# Substitutions in a nanobody against fission yeast C17G9.12c

The starting design was a 118-residue nanobody (VHH) that the model could not place reliably on its target, the CTO1 family protein C17G9.12c of Schizosaccharomyces pombe. Every structure and outcome described here is a structural model's prediction, plausible but untested by experiment.

Target sequence: MLYIVDFDETITTYDTIHLLAEAVNKPEEWSVISDKYWQEYLAWREALPHSTTLTSYLPLLGGSRYLEEASIKRIEKSQYFSGLSEGALDNIVQLITLRAGFVEFINALVPDLRVSKTIFHVLSVNWSARVIEQTLLHHTDLTADLLCVHANDFDFDTSTNTTNGRILARNASSLLMNSTDKVREFRRIVQTDAVSSPLNVVYIGDSPTDFGCLQISPISILMRSNQKYYDILSRFEDVQLVDISEFPVQKAVPGKKIIYTCSDWCAIQKAFLA

Starting design: EVQLVESGGGLVQPGGSLRLSCAASGFTFSNYFMSWVRQAPGKGLEWIGRIYTSGSTSYNPSLKSLVTISRDNSKNTLYLQMNSLRAEDTATYYCARSQWYRTGSDYWGQGTTVTVSS

A model of the two together, with the target as the first chain:
């Protein structure tokens, strides 16, 4: 099994990007940056046309690139994330909580990971691949050789051993900012690992940034972090939502993509590892 | 599951005051920035303001004199105090926990309706 998994609100209980901003502890400077992004996001969201299919919805989500790029440029110009040490980033790990059943699931998977019977990737729009990696290494039996994180990361100034204020792609061809970027990197991962192995591919995510990968993955799981995202998918004529307890579905509806749903990792373990 | 439930809406006369509440559950409330947003009938979404984890606030300049946002982390509750209400303040009011770094990752409540009418 090839697992490709979102981080925030899929592996973690809550979004972790705000913890990065709080580690800098400059709330007035952050408010200028974040308020501008939020105003642009609300305007873009309000202008989205109605969609009856996931297929027609996904290109509209790709239209967010310009506002996501503008946000990162504002962050970099302000130097907001300049001067963070590795220790400051590692302290954030202590504040992160994992979704129920994830530690048990991943630790049960480790023997198969060591013999390459299964493969585990994280695919995230998060800004710190370091925080993702340290969170997984700290809380689980994963070792660095069993884990691959595809995300953004803070760049470091080697003379000061602190962050230099830039955000760069890590294990990805370019910055990961939206659903289209995740699909690009999903396809790269699958081409590398699935062509060399007869593994089934599972994508697990929680939010609209995952919807492209949920459409194209052979096995797709929505982690139910937010009822609004479930409701969006449930209205699409080309989607069938099925509780993971019914995996594998024997009678799919023609023309509909099956997306399995669950609220925790215990349900995934029962379906896949029992 | 993350839940945001707004309450305290209703009919109020012009010049009146109203306090809206948002009950949060399913996440560590004290770790998140929280926002209020409104939508008047037939209009777009209008951002009201945000409260940070420190308790500091930022407001839409056009609304700054009319509104106060507060939070009680011990009760997992967000508040919006509105004063000197006008007919143009008639809207559905939403509280939000935003993940505005990812497209469509925001969470919004169902909203509470405020009607300002004589």
């Amino acid at each position: 099994m090839l697992y490709i998994v979102d981080f925030d609100e899929t592996i973690t209980t809550y979004d972790t990007i705000h913890l990065l901003a709080e580690a800098v502890n400059k709330p007035e400077e952050w408010s200028v940056i974040s308020d501008k992004y939020w105003q642009e996001y609300l305007a873009w969201r309000e202008a989205l046309p109605h969609s009856t299919t996931l297929t027609s919805y996904l290109p509209l989500l790709g239209g967010s690139r310009y506002l996501e790029e503008a946000s990162i440029k504002r962050i970099e110009k302000s130097q907001y994330f300049s001067g963070l040490s590795e220790g400051a980033l590692d302290n954030i790990v202590q504040l992160i909580t994992l979704r129920a059943g994830f530690v048990e699931f991943i630790n049960a998977l480790v023997p198969d990971l060591r013999v390459s019977k299964t493969i585990f990737h994280v695919l995230s729009v998060n800004w710190s691949a370091r925080v993702i990696e340290q969170t997984l290494l700290h809380h689980t039996d994963l070792t660095a050789d069993l884990l691959c994180v595809h995300a953004n990361d803070f760049d470091f100034d080697t003379s000061t051993n602190t962050t230099n204020g830039r955000i760069l792609a890590r294990n990805a061809s370019s910055l990961l900012m939206n659903s289209t970027d995740k699909v690009r990197e999903f396809r790269r991962i699958v081409q590398t690992d699935a062509v060399s192995s007869p593994l089934n591919v599972v994508y697990i995510g929680d939010s609209p940034t995952d919807f492209g990968c949920l459409q194209i993955s052979p096995i797709s799981i929505l982690m139910r972090s937010n009822q609004k995202y479930y409701d969006i998918l449930s209205r699409f004529e080309d989607v069938q939502l099925v509780d993971i307890s019914e995996f594998p579905v024997q009678k799919a509806v023609p023309g509909k993509k099956i997306i399995y749903t669950c609220s925790d990792w215990c349900a995934i373990q029962k379906a896949f590892l029992a | 599951e993350v839940q945001l439930v707004e309450s305290g809406g209703g009919l109020v006369q012009p010049g009146g005051s109203l306090r809206l509440s948002c009950a949060a559950s399913g996440f560590t409330f004290s770790n998140y920035f929280m926002s209020w947003v409104r939508q008047a009938p037939g209009k777009g979404l209008e951002w009201i303001g945000r409260i940070y984890t420190s308790g500091s606030t930022s407001y839409n300049p056009s609304l700054k004199s009319l509104v106060t946002i507060s939070r009680d982390n011990s009760k997992n509750t967000l508040y919006l105090q509105m004063n000197s209400l006008r007919a143009e303040d008639t809207a559905t009011y939403y509280c939000a926990r935003s993940q505005w770094y990812r497209t469509g990752s925001d969470y919004w409540g169902q909203g509470t309706t405020v009607t300002v009418s004589s």

Residues are numbered sequentially along each chain, without an antibody numbering scheme. Each candidate was made from the working design, the best so far, by substitutions in the nanobody's binding loops, CDR1, CDR2 and CDR3.

## Candidate 1: F27W, S54D, G104M and Y107H

F27W in CDR1, S54D in CDR2, and G104M and Y107H in CDR3 left the nanobody just as unlikely to bind, by the model. The set added bulk and a negative charge, but neither version had a dependable placement from which to read contacts. The starting design was kept.

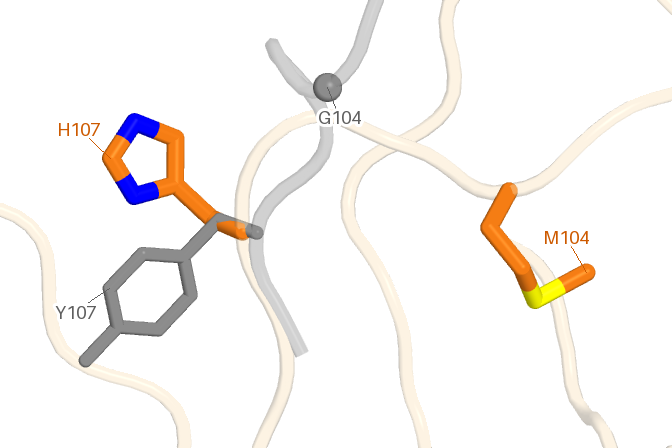
Y107H and G104M, with the old binder laid onto the new pose, old side chains gray and new ones orange, and no target residue (blue in other close-ups) near enough to draw. The close-ups each come from a single predicted structure, whose polar contacts are dashed; some don't hold up in repeat predictions, and the text doesn't count them.

## Candidate 2: Y32H, W100Y and D106K

With Y32H in CDR1 and W100Y and D106K in CDR3, the candidate performed as poorly in silico as the working design. Shrinking two aromatic side chains and reversing a charge left its position uncertain, and the substitutions were dropped.

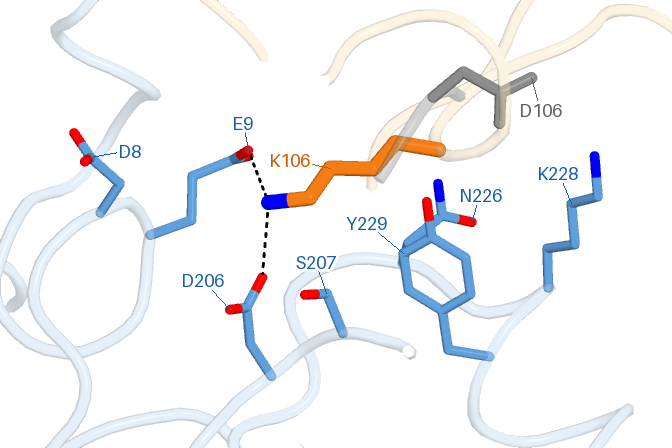
D106K near target residues including D8, E9, D206 and Y229.

## Candidate 3: F29V, N31S, Y32N, F33Y and T103M

Combining F29V, N31S, Y32N and F33Y in CDR1 with T103M in CDR3 gave an equally poor result in silico, although this candidate became the working design. CDR1 was now less aromatic, but the nanobody still had no settled position, so no contact could explain a preference for it.

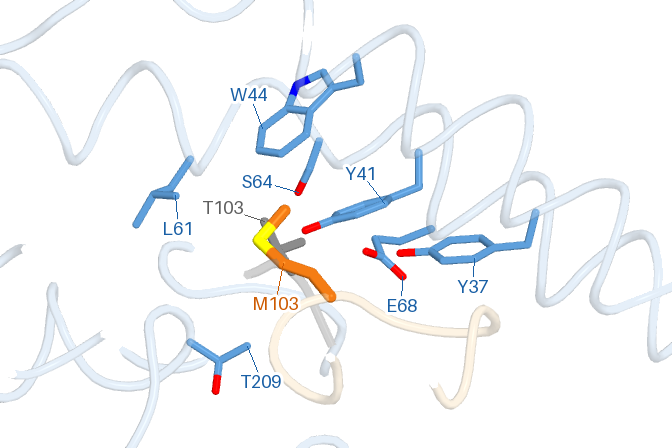
T103M among target residues including Y41, W44, S64 and E68.

## Candidate 4: M103T and S105K

The CDR3 pair M103T and S105K made binding no more likely, by the model. Restoring threonine and adding a positive charge nearby produced no trustworthy interface, and the working design stood.

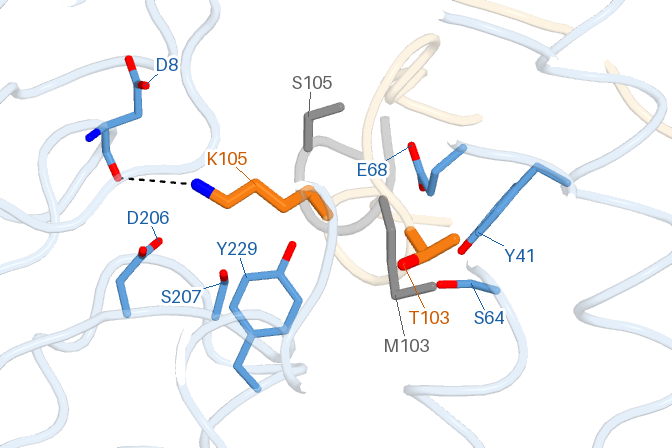
M103T and S105K with target residues including D8, Y41, E68 and D206.

## Candidate 5: N32H, Q99H and M103T

N32H in CDR1, together with Q99H and M103T in CDR3, did just as poorly in silico. With histidines accompanying the restored threonine, the placement remained unresolved. Nothing was carried forward.

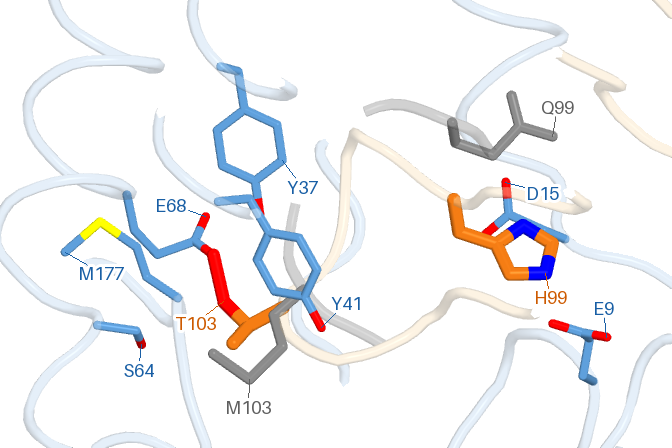
M103T and Q99H with target residues including E9, D15, Y41 and E68.

## Candidate 6: S54R and M103T

S54R in CDR2 and M103T in CDR3 outperformed the working design in silico by a wide margin, and both were kept.

The nanobody now had a defined position. Its R54 lay against target E22 and hydrogen-bonded to target N25. Its T103 nestled against target Y41, W44 and S64, with hydrogen bonds to S64 and E68.

Arginine's reach and charge plausibly suited the surface around the glutamate, while threonine offered a hydroxyl that methionine lacks. M103T had not rescued candidates 4 or 5, but S54R was never made alone, so the gain belonged to the pair.

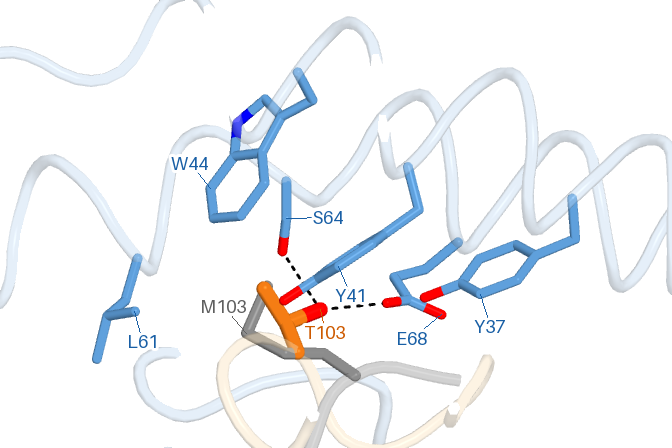
M103T beside target Y37, Y41, W44, L61, S64 and E68.

## Candidate 7: S56R, S98D and W100V

The model judged binding more likely with S56R in CDR2 and S98D and W100V in CDR3, making this the working design.

Binder S56 had only grazed target P27, whereas R56 rested on both P27 and E28, bringing a positive charge near an acid. Binder D98 leaned on target W38, as serine had. Binder W100 had pressed against target I17, H18, W30, Y37 and W127, while V100 merely brushed I17, S34 and Y37.

Giving up extensive aromatic packing was therefore compatible with improvement. The smaller residue may have let CDR3 settle differently, or the other substitutions may have outweighed the loss.

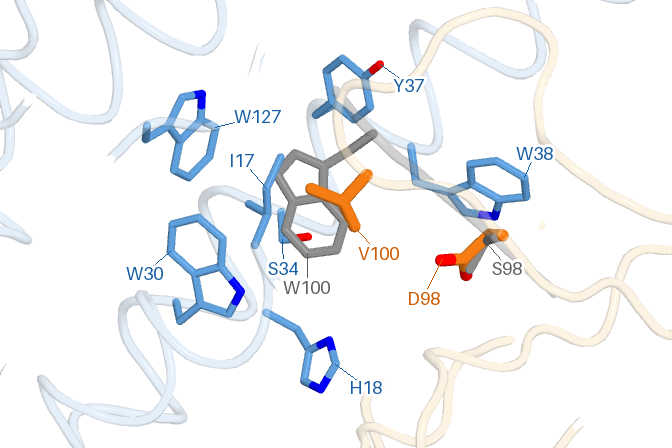
W100V and S98D with target residues including I17, W30, Y37 and W38.

## Candidate 8: Y52S and V100H

Y52S in CDR2 and V100H in CDR3 underperformed in silico and were discarded.

Binder Y52 had covered target W30 and S31 and hydrogen-bonded to D35, but S52 made no lasting contact. Binder H100 hydrogen-bonded to target D15 and lay against I17 and H18. Elsewhere, some packing was gained, but hydrogen bonds from binder Y33 to target W30 and binder R102 to target S207 disappeared.

Serine was probably too short to replace tyrosine's ring and distant hydroxyl, although the histidine could also have contributed to the decline.

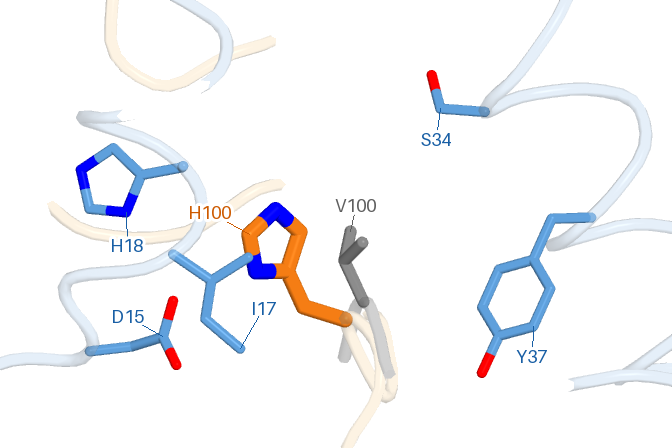
V100H near target D15, I17, H18, S34 and Y37.

## Candidate 9: R54S, D98V and V100W

With R54S in CDR2 and D98V and V100W in CDR3, the nanobody was far less likely to bind, by the model, and the working design stayed.

Binder R54 had formed a salt bridge with target E22, while S54 held no steady contact. Binder V98 preserved the packing on target W38, and W100 replaced valine's light touch with packing across target W30, I33, S34, Y37 and W127. The lost salt bridge, the removed aspartate or crowding by tryptophan might each have mattered, and their effects could not be separated.

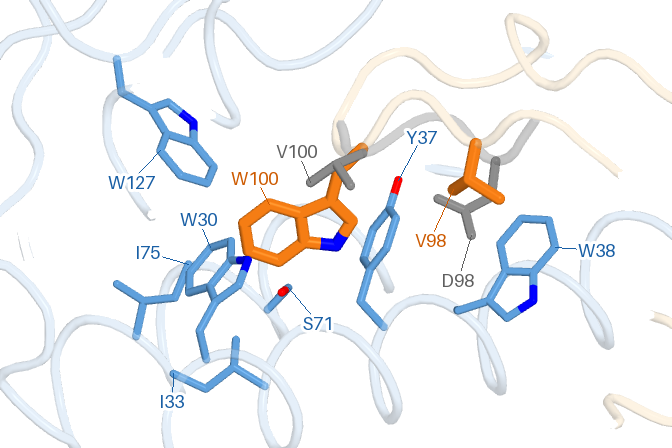
V100W and D98V with target residues including W30, Y37, W38 and W127.

## Candidate 10: R102H

R102H, alone in CDR3, roughly matched the working design in silico and was not adopted.

Binder R102 had made salt bridges with target E9, D15 and D206 and a hydrogen bond to S207. Histidine instead hydrogen-bonded to target D15 and sat against I17 and V125. New contacts appeared elsewhere, including binder F27 on target Y14. The salt bridges were apparently replaceable, perhaps because pairing charges also carries the cost of stripping away their water.

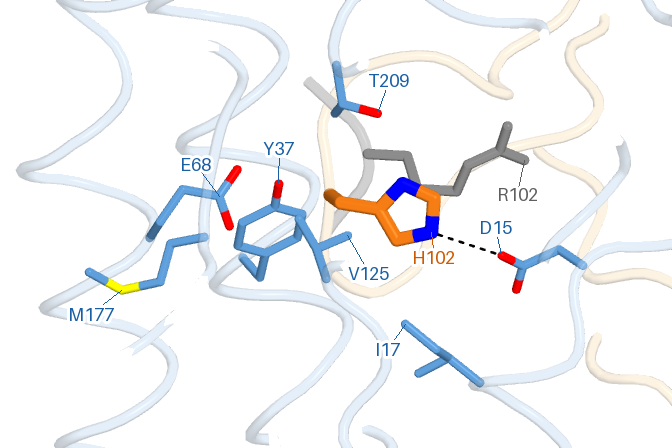
R102H among target residues including D15, I17 and V125.

## Candidate 11: Y101A and R102F

The neighbouring CDR3 substitutions Y101A and R102F outperformed the working design in silico and were carried forward.

Binder Y101 had touched target I17, W30, Y37 and W127, of which alanine retained only W127. Position 102 left the acidic cluster: its phenylalanine lodged against target Y41, W44, S64, E68, P208 and T209, while its backbone hydrogen-bonded to Y37 and E68. Binder T103 lost its contact with target W44, and binder Y33 gained a hydrogen bond to target E22.

The loop seemed to have rearranged, putting a ring in the partly aromatic site that threonine had occupied. Alanine may have made room for this, but neither substitution was tested alone.

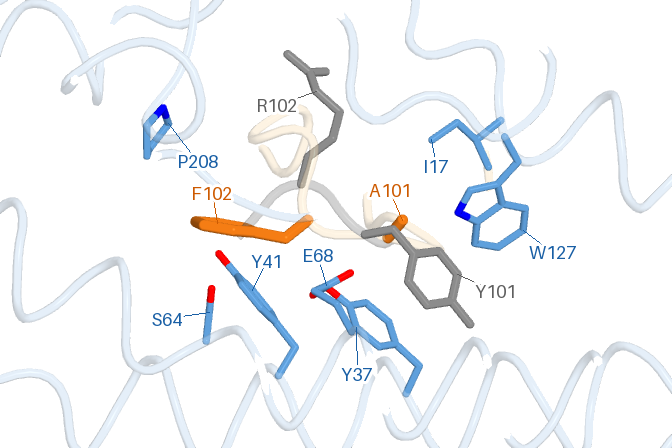
R102F and Y101A with target residues including Y37, Y41, E68, W127 and P208.

## Candidate 12: R54K and S105K

Binding was about as likely, by the model, after R54K in CDR2 and S105K in CDR3, so neither was kept.

Binder R54 had hydrogen-bonded to target N25 and the backbone of E22, whereas K54 found no stable partner. At binder position 105, serine's hydrogen bond to target D15 became a lysine salt bridge, joined by packing on target S207 and a backbone hydrogen bond to Y229. Binder F102 exchanged target Y41 and W44 for I17 and V125. These gains and losses may have cancelled.

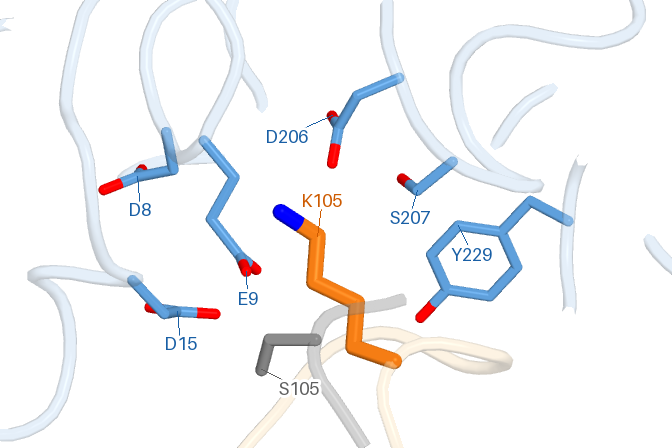
S105K near target D8, E9, D15, D206, S207 and Y229.

## Candidate 13: F27L and F102R

F27L in CDR1 with F102R in CDR3 came out about level in silico, leaving the working design unchanged.

Binder L27 only skimmed target Y14, where phenylalanine had rested. Binder R102 gave up the site around target Y41 and W44, forming salt bridges with target D8 and D15 and lying against I17, V125 and W127. Position 102 thus appeared to have alternative ways of fitting, which cautioned against crediting candidate 11 to phenylalanine alone.

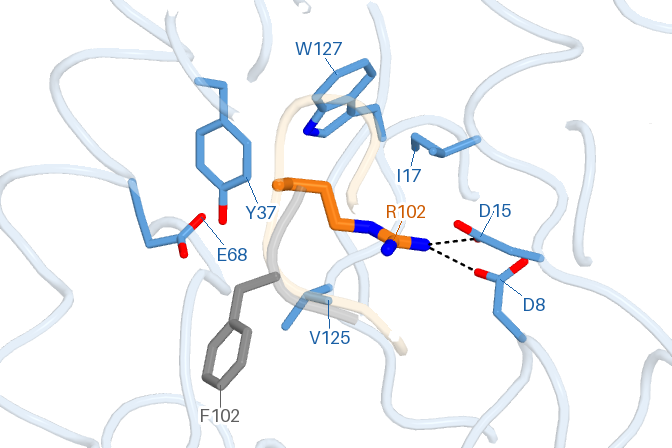
F102R with target residues including D8, D15, I17, V125 and W127.

## Candidate 14: R54L and D106L

R54L in CDR2 and D106L in CDR3 made little difference to the modelled likelihood of binding and were not retained.

Binder L54 lost arginine's hydrogen bonds and made no consistent contact. Binder L106 kept aspartate's packing on target W38 and Y41, but lost the hydrogen bond to Y41 and the salt bridge with R45. Its backbone hydrogen-bonded to target N226 and Y229. A new salt bridge between binder R56 and target E28 may have helped compensate.

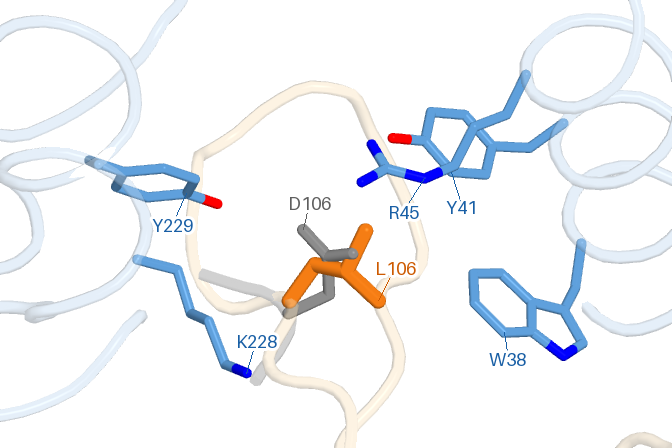
D106L beside target W38, Y41, R45, K228 and Y229.

## The resulting design

Candidate 11 was the best overall, with a confidently predicted interface, and it far outperformed the start in silico. It carried F29V, N31S, Y32N, F33Y, S54R, S56R, S98D, W100V, Y101A and R102F, with position 103 back at its original threonine.

Final design: EVQLVESGGGLVQPGGSLRLSCAASGFTVSSNYMSWVRQAPGKGLEWIGRIYTRGRTSYNPSLKSLVTISRDNSKNTLYLQMNSLRAEDTATYYCARDQVAFTGSDYWGQGTTVTVSS

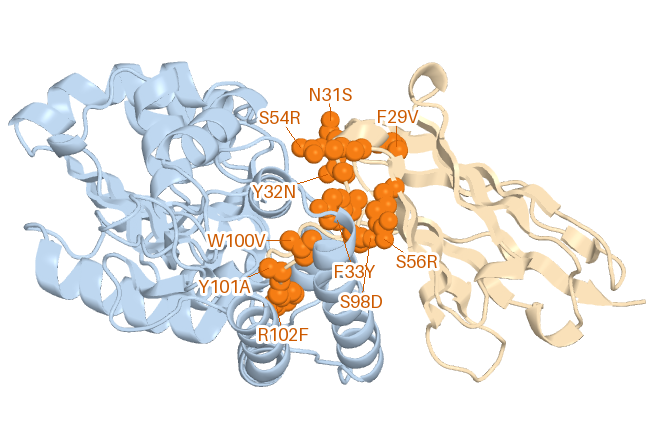
The whole final complex, with the target pale blue, the binder pale orange and side chains that differ from the start as orange spheres.

## What this target wants from a binder

The predictions favored a CDR3 with small side chains at 100 and 101, beside target I17, W30 and W127. Position 102 could offer phenylalanine to the site around target Y41 and W44, or arginine to the acids around target D15. Binder T103 and S105 supplied small polar groups to that aspartate, while D98, Q99 and D106 lay against target W38. The unvaried framework residues V37, W47 and W108 added a hydrophobic surface over target W38 and L42.

In CDR1 and CDR2, the favored design used tyrosines at 33 and 52 to combine packing with hydrogen bonds to target E22 and D35, respectively. Its arginines at 50, 54 and 56 faced target D35, E22 and E28, although R54 was replaceable alongside other substitutions.

The predictions argued against serine at binder position 52 combined with histidine at 100, and strongly against serine at 54 combined with valine at 98 and tryptophan at 100. Both sets gave up CDR2 contacts while enlarging position 100, so the safer predicted choice was to keep CDR2 engaged and that position small.